# Fitting a nanobody to a cold-shock protein

How do you cover a patch of exposed aromatic rings when its rim is crowded with charges? The rings suit a greasy partner, while the nearby arginines and aspartates need water or polar company. That is the problem posed by our target, a member of the cold-shock DNA-binding protein family from Alphaproteobacteria.

Target: MHTGNVVWFDTRRGFGFIRPDEGADIFVHRTALERAGLATLQPDQIVFFDVEMRDGAPTATDLTALN

Starting nanobody: QVQLVESGGGLVQAGDSLRLSCAASGRTISDDTMGWFRQALGKEREFVAVIEGDGGSTYYTDSVKGRFTISRDNAKNTVYLQMNSLKPEDTAVYYCARDRGDDDGSSYGIWGIFYWGQGTQVTVSS

Every structure and binding verdict here is computed, and none is measured. Numbering runs sequentially along each chain, without an antibody scheme. A script picks the mutations, all in the nanobody, and each variant is compared with the incumbent, the best design up to that point.

## 1. D99->E, S106->Q and S107->R

In CDR3, D99 forms a salt bridge with target R13 and rests against F15. S106 has no lasting contact, and S107 grazes target D55. What is the net effect on binding?

Prediction: a net loss. E99 keeps the bridge but leaves F15, Q106 stays unengaged, and R107 meets target H29. The longer acid may fit poorly, though the mutations cannot be judged separately.

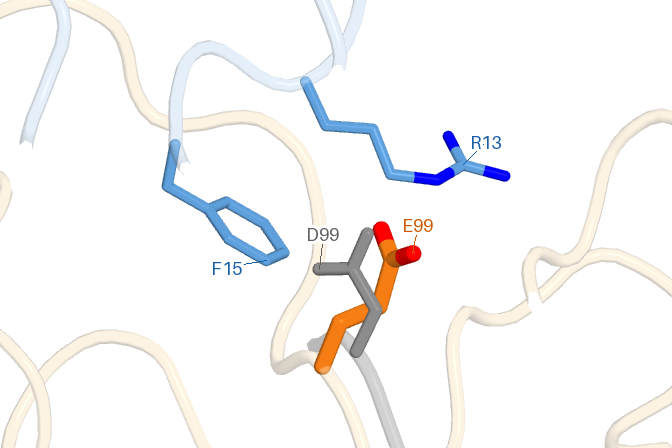
D99->E beside target R13 and F15, with old side chains gray, new ones orange and target residues blue. Only one of the repeated predictions is pictured each time, with dashes for its possible hydrogen bonds; the description keeps to bonds found in a majority of the models.

## 2. G109->S

G109, in CDR3, only brushes target F27 and D55. Does serine favour binding or disfavour it?

Prediction: favours it. S109 lies against target R54 and D55 and hydrogen-bonds to D55. A small hydroxyl seems well suited to this charged edge, and the variant becomes the incumbent.

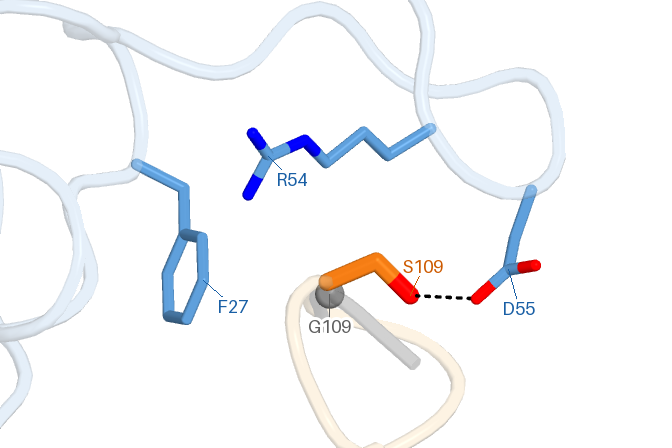
G109->S with target F27, R54 and D55.

## 3. G53->W

G53, in CDR2, makes no consistent contact with the target. Is tryptophan a gain or a loss?

Prediction: seemingly a wash. W53 hydrogen-bonds to target D10 and leans on R12, but the binder's D99 now sits near the like-charged D10. These effects may cancel, and G53 stays.

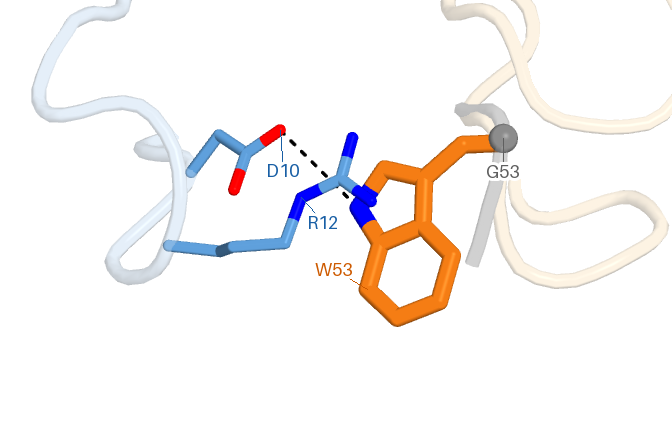
G53->W with target D10 and R12.

## 4. D54->F and S109->N

In the incumbent, D54 of CDR2 only skims target R12, while S109 holds its hydrogen bond to D55. Is this pair likely to hurt the interaction?

Prediction: no, it probably stays the same. F54 is just as peripheral, and N109 keeps R54 but loses D55. That hydrogen bond may be dispensable, or the other mutation may compensate. Neither is kept.

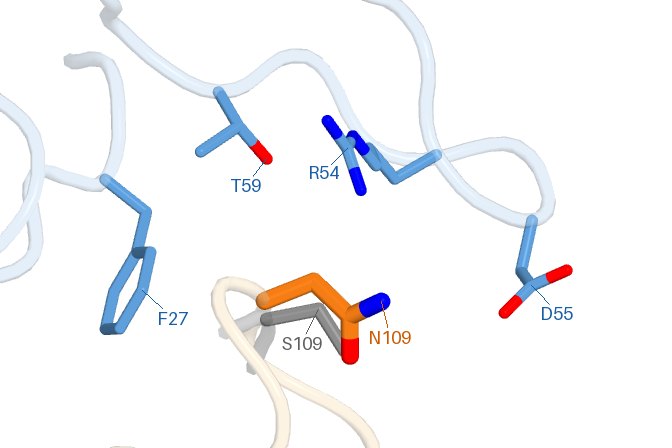
S109->N with target F27, R54, D55 and T59.

## 5. T33->V and E52->Q

T33 of CDR1 hydrogen-bonds to target D10, and E52 of CDR2 puts a negative charge near that same aspartate. What is the net effect of changing both?

Prediction: a net gain. V33 nestles among target W8, D10, R13 and F15, while Q52 now supplies a hydrogen bond to D10. The binder's D31 backbone also bonds to R12 and R13, and its D32 forms a salt bridge with R13. Relieving repulsion while adding a nonpolar group beside the rings plausibly explains the gain. Both mutations carry forward, with the credit undivided.

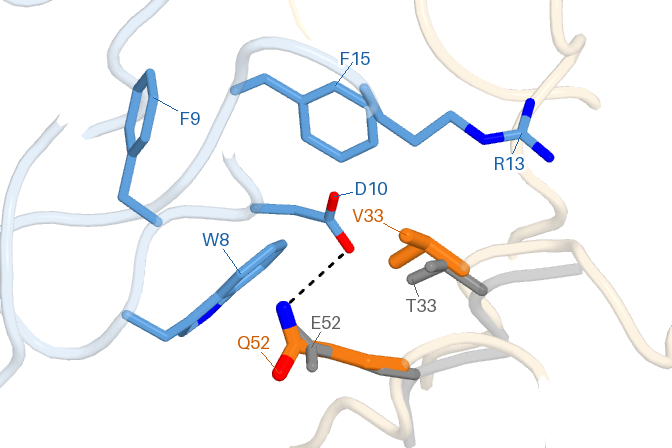
T33->V and E52->Q with target W8, F9, D10, R13 and F15.

## 6. D99->P

D99 still pairs with target R13 and touches F15. Does proline favour binding or disfavour it?

Prediction: strongly disfavours it. P99 contacts F15 and F27, but the salt bridge is gone and the nanobody shifts, loosening CDR1's hold on target D10, R12 and R13. Lost charge and a constrained backbone could both contribute.

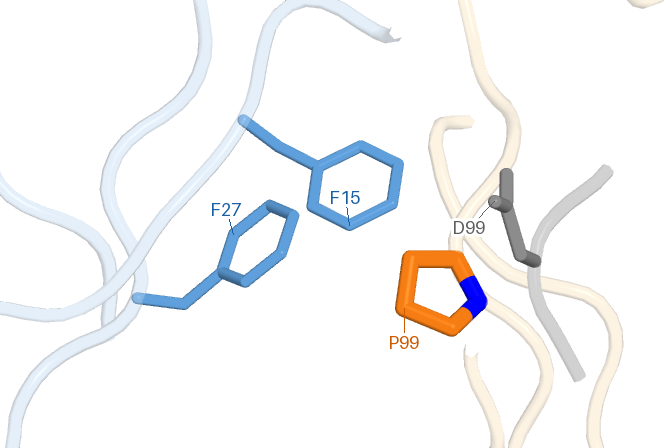
D99->P with target F15 and F27, the old binder overlaid on the new pose.

## 7. G53->R

G53 now sits at the fringe of target R12. Would arginine be a gain or a loss?

Prediction: seemingly a loss. R53 presses against R12, and the binder's D31 and D32 lose their bonds to R13. Since bulky tryptophan is tolerated here in an earlier background, charge repulsion is a likelier culprit than size.

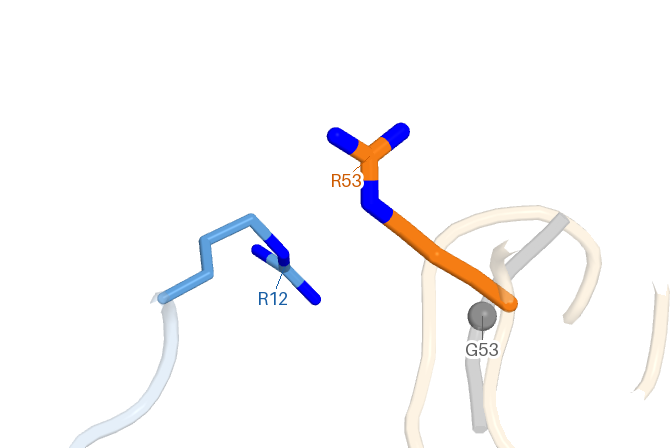
G53->R with target R12.

## 8. S107->G

S107, in CDR3, makes only glancing contact with target H29. Is removing its side chain likely to hurt?

Prediction: no, binding probably stays the same. G107 brushes target D55, and the binder's Y108 slips off R54. This serine appears to contribute little, and the incumbent stands.

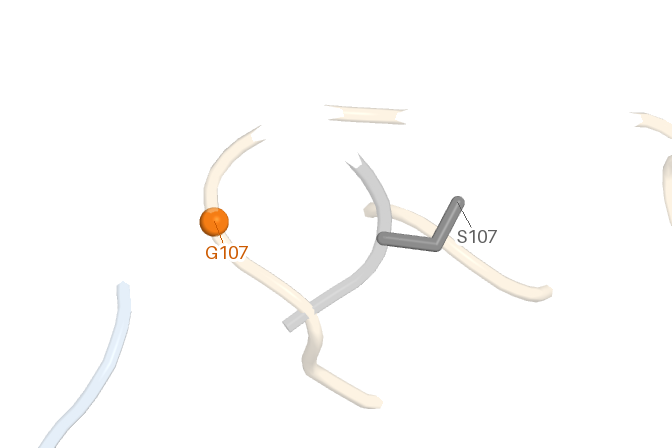
S107->G, with the old binder overlaid on the new pose and no target residue close enough to draw.

## 9. V33->Y, Y59->L and Y108->S

V33 sits among target W8, D10, R13 and F15. Y59 of CDR2 covers V7, W8 and P43, and Y108 of CDR3 touches R54. What is the net effect?

Prediction: a large net loss. No reliable docking arrangement emerges, so there are no new contacts to read. Crowding at position 33 or reduced cover over W8 could be responsible, but neither is tested alone.

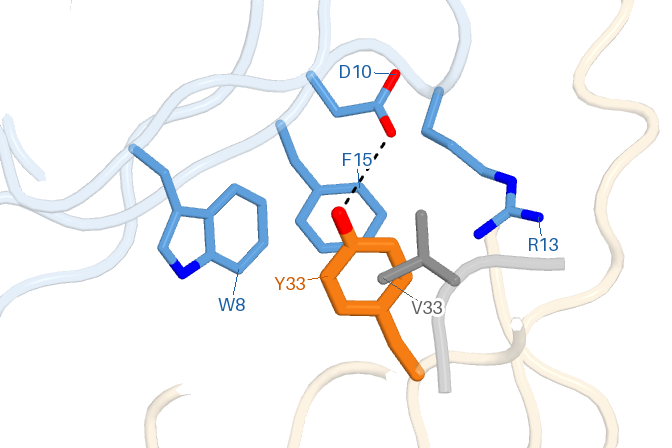
V33->Y with target W8, D10, R13 and F15.

## 10. I110->L

I110, in CDR3, rests on target F27. Does its isomer favour binding or disfavour it?

Prediction: neither, it seems. L110 reaches F17 and A57 as well as F27, while the binder's D31 and D32 lose their bonds to target R13. The trade may be even, and I110 stays in the incumbent.

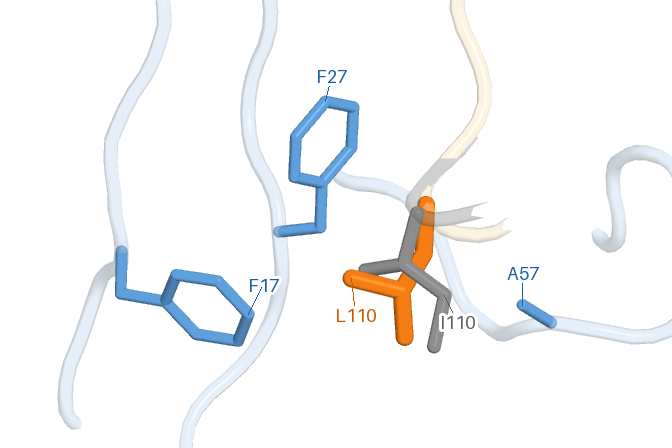
I110->L with target F17, F27 and A57.

## 11. G105->E, I110->V and F114->Q

Within CDR3, G105 grazes target R30, I110 meets F27, and F114 lies against F15. Is this variant a gain or a loss?

Prediction: seemingly a heavy loss, with no dependable placement on the target. Shrinking one hydrophobic side chain and making another polar probably weakens coverage of the rings, although E105 could share the blame.

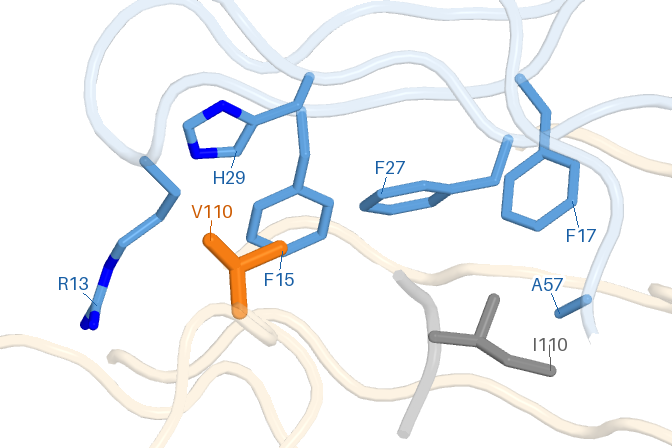
I110->V near target R13, F15, F17, F27, H29 and A57, the variant overlaid on the earlier pose.

## 12. I110->L, W111->Y and I113->V

Again in CDR3, I110 touches target F27, W111 leans on D55 and hydrogen-bonds to its backbone, and I113 spans F15 and F27. Are these mutations likely to hurt?

Prediction: no, they should help. L110 covers F17, F27 and A57, Y111 moves to A57, and V113 keeps both rings. Leucine alone is neutral, so the gain seems to need one or both of the others, perhaps because smaller side chains let the loop settle. This variant becomes the incumbent.

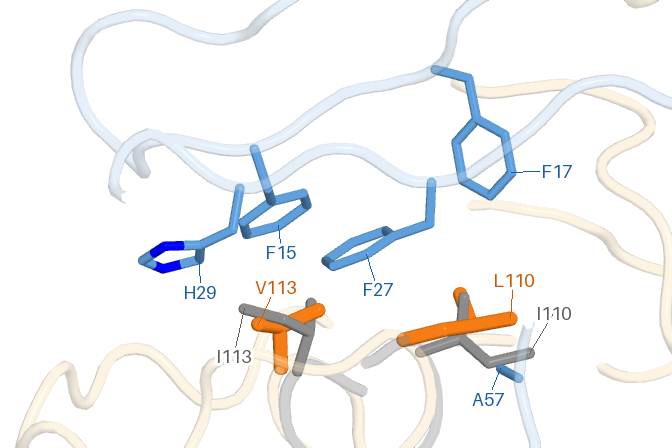
I110->L and I113->V with target F15, F17, F27, H29 and A57.

## 13. D103->S

D103 of CDR3 forms a salt bridge with R30, on a target helix. What is the net effect of serine?

Prediction: essentially none. S103 makes no lasting contact, and the binder's E46 leaves target A24. The bridge may be worth little because water competes for both charges. D103 stays.

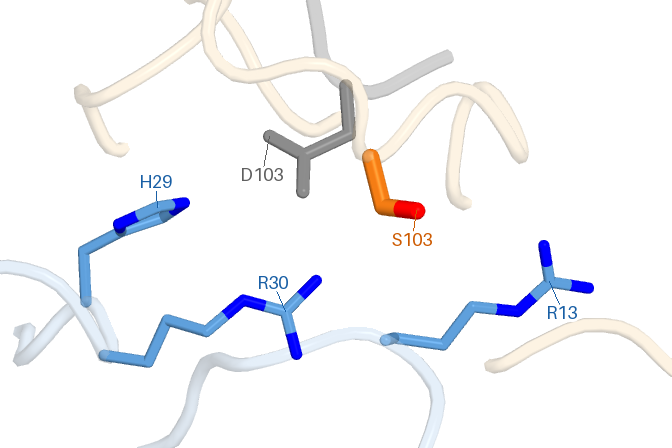
D103->S with target R13, H29 and R30.

## 14. V50->W

V50, in CDR2, sits against target W8. Does tryptophan favour binding or disfavour it?

Prediction: strongly disfavours it. W50 touches W8 and F15, but the binder's V33 loses W8 and D10, and its D31 loses the backbone bond to R12. The large ring probably displaces CDR1.

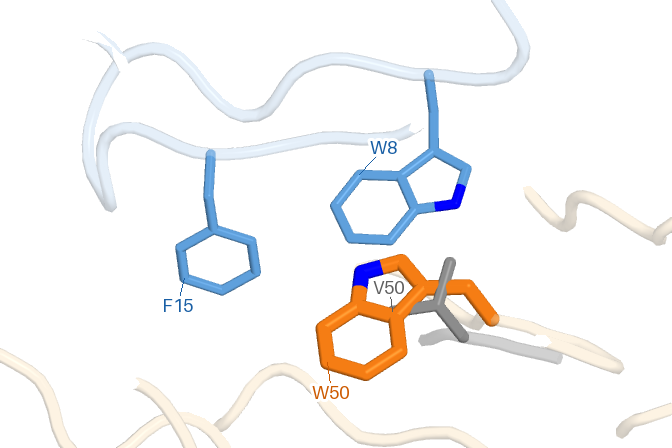
V50->W with target W8 and F15.

## 15. L110->A and Y111->N

L110 covers target F17, F27 and A57, and Y111 also contacts A57. Is this pair a gain or a loss?

Prediction: seemingly a severe loss. The complex cannot be modelled with confidence. Together the mutations strip away much of the loop's nonpolar surface, which is the likely cause.

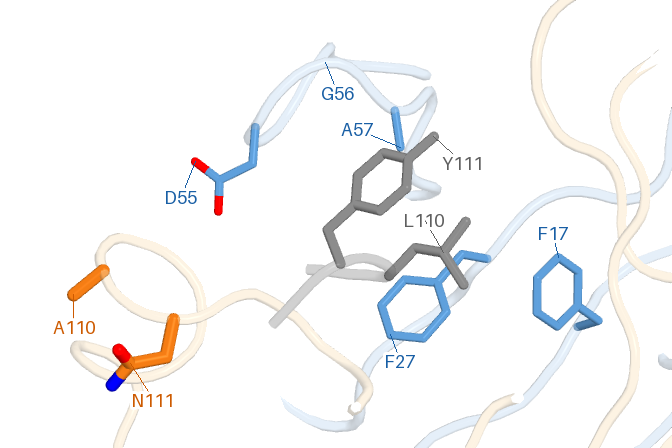
L110->A and Y111->N near target F17, F27, D55, G56 and A57, the variant overlaid on the earlier pose.

## 16. G112->E and V113->Y

G112 has no persistent target contact, while V113 sits against F15 and F27. Is changing both likely to hurt?

Prediction: yes, considerably. E112 lands near the like-charged target D55. Y113 keeps both rings, adds H29 and hydrogen-bonds to the R13 backbone, but the binder's L110 loses F17 and its V33 loses D10 and R13. Repulsion, crowding or both may outweigh the additions.

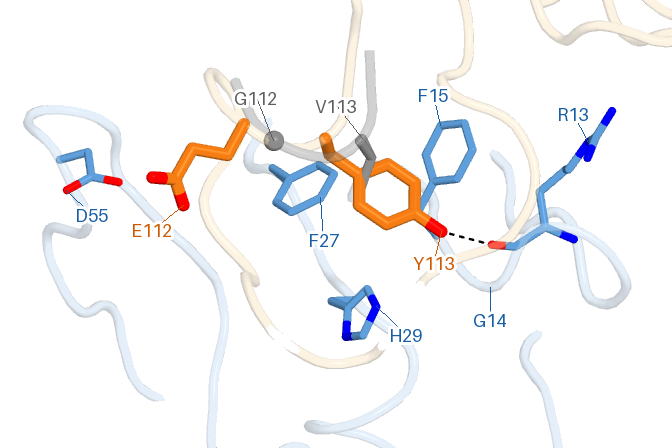
G112->E and V113->Y with target R13, G14, F15, F27, H29 and D55.

## 17. D99->G

D99 continues to engage target R13 and F15. What is the net effect of glycine?

Prediction: a large net loss, with no trustworthy pose. Glutamate (in a combined variant), proline and glycine all fare worse, suggesting that aspartate's charge and short reach both matter.

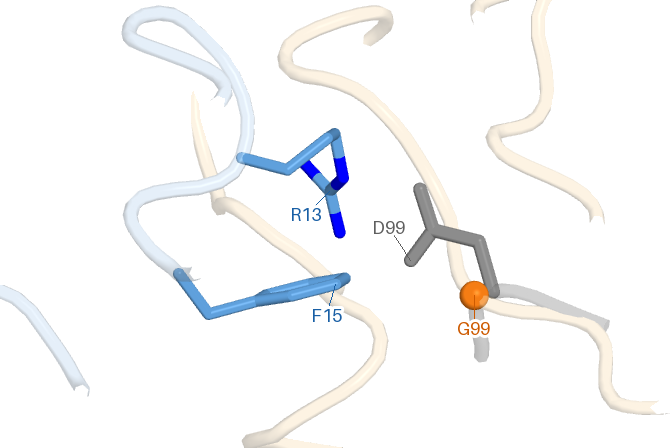
D99->G near target R13 and F15, the variant overlaid on the earlier pose.

## What this target wants

The best design is variant 12, which carries T33->V, E52->Q, G109->S, I110->L, W111->Y and I113->V. Its predicted binding is far better than the starting nanobody's, and its interface is modelled with confidence.

Final nanobody: QVQLVESGGGLVQAGDSLRLSCAASGRTISDDVMGWFRQALGKEREFVAVIQGDGGSTYYTDSVKGRFTISRDNAKNTVYLQMNSLKPEDTAVYYCARDRGDDDGSSYSLYGVFYWGQGTQVTVSS

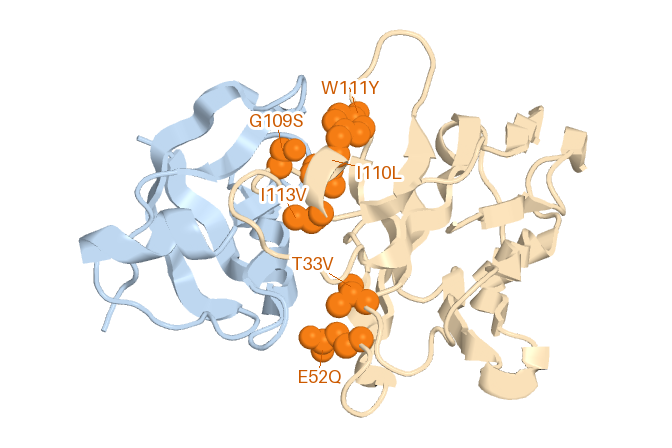
The final complex, with the target pale blue, the binder pale orange and side chains that differ from the start as orange spheres.

The predictions favour fitted hydrophobic cover over target W8, F15, F17 and F27. Compact side chains suit binder positions 33, 50 and 113, alongside leucine or isoleucine at 110 and aromatics at 59, 111 and 114, though much of this evidence comes from combined mutations. Framework F37 and F47 also touch the rings, and D62 pairs with target R19, but these go untested.

At the rim, the predictions favour a short acid at 99 for target R13, a neutral polar group at 52 for D10, and a small hydrogen-bonding side chain at 109 for D55. Binder positions 103 and 107 look forgiving. The things to avoid are like charges near target D10, R12 or D55, bulk that displaces neighbouring residues, and loss of CDR3's nonpolar surface.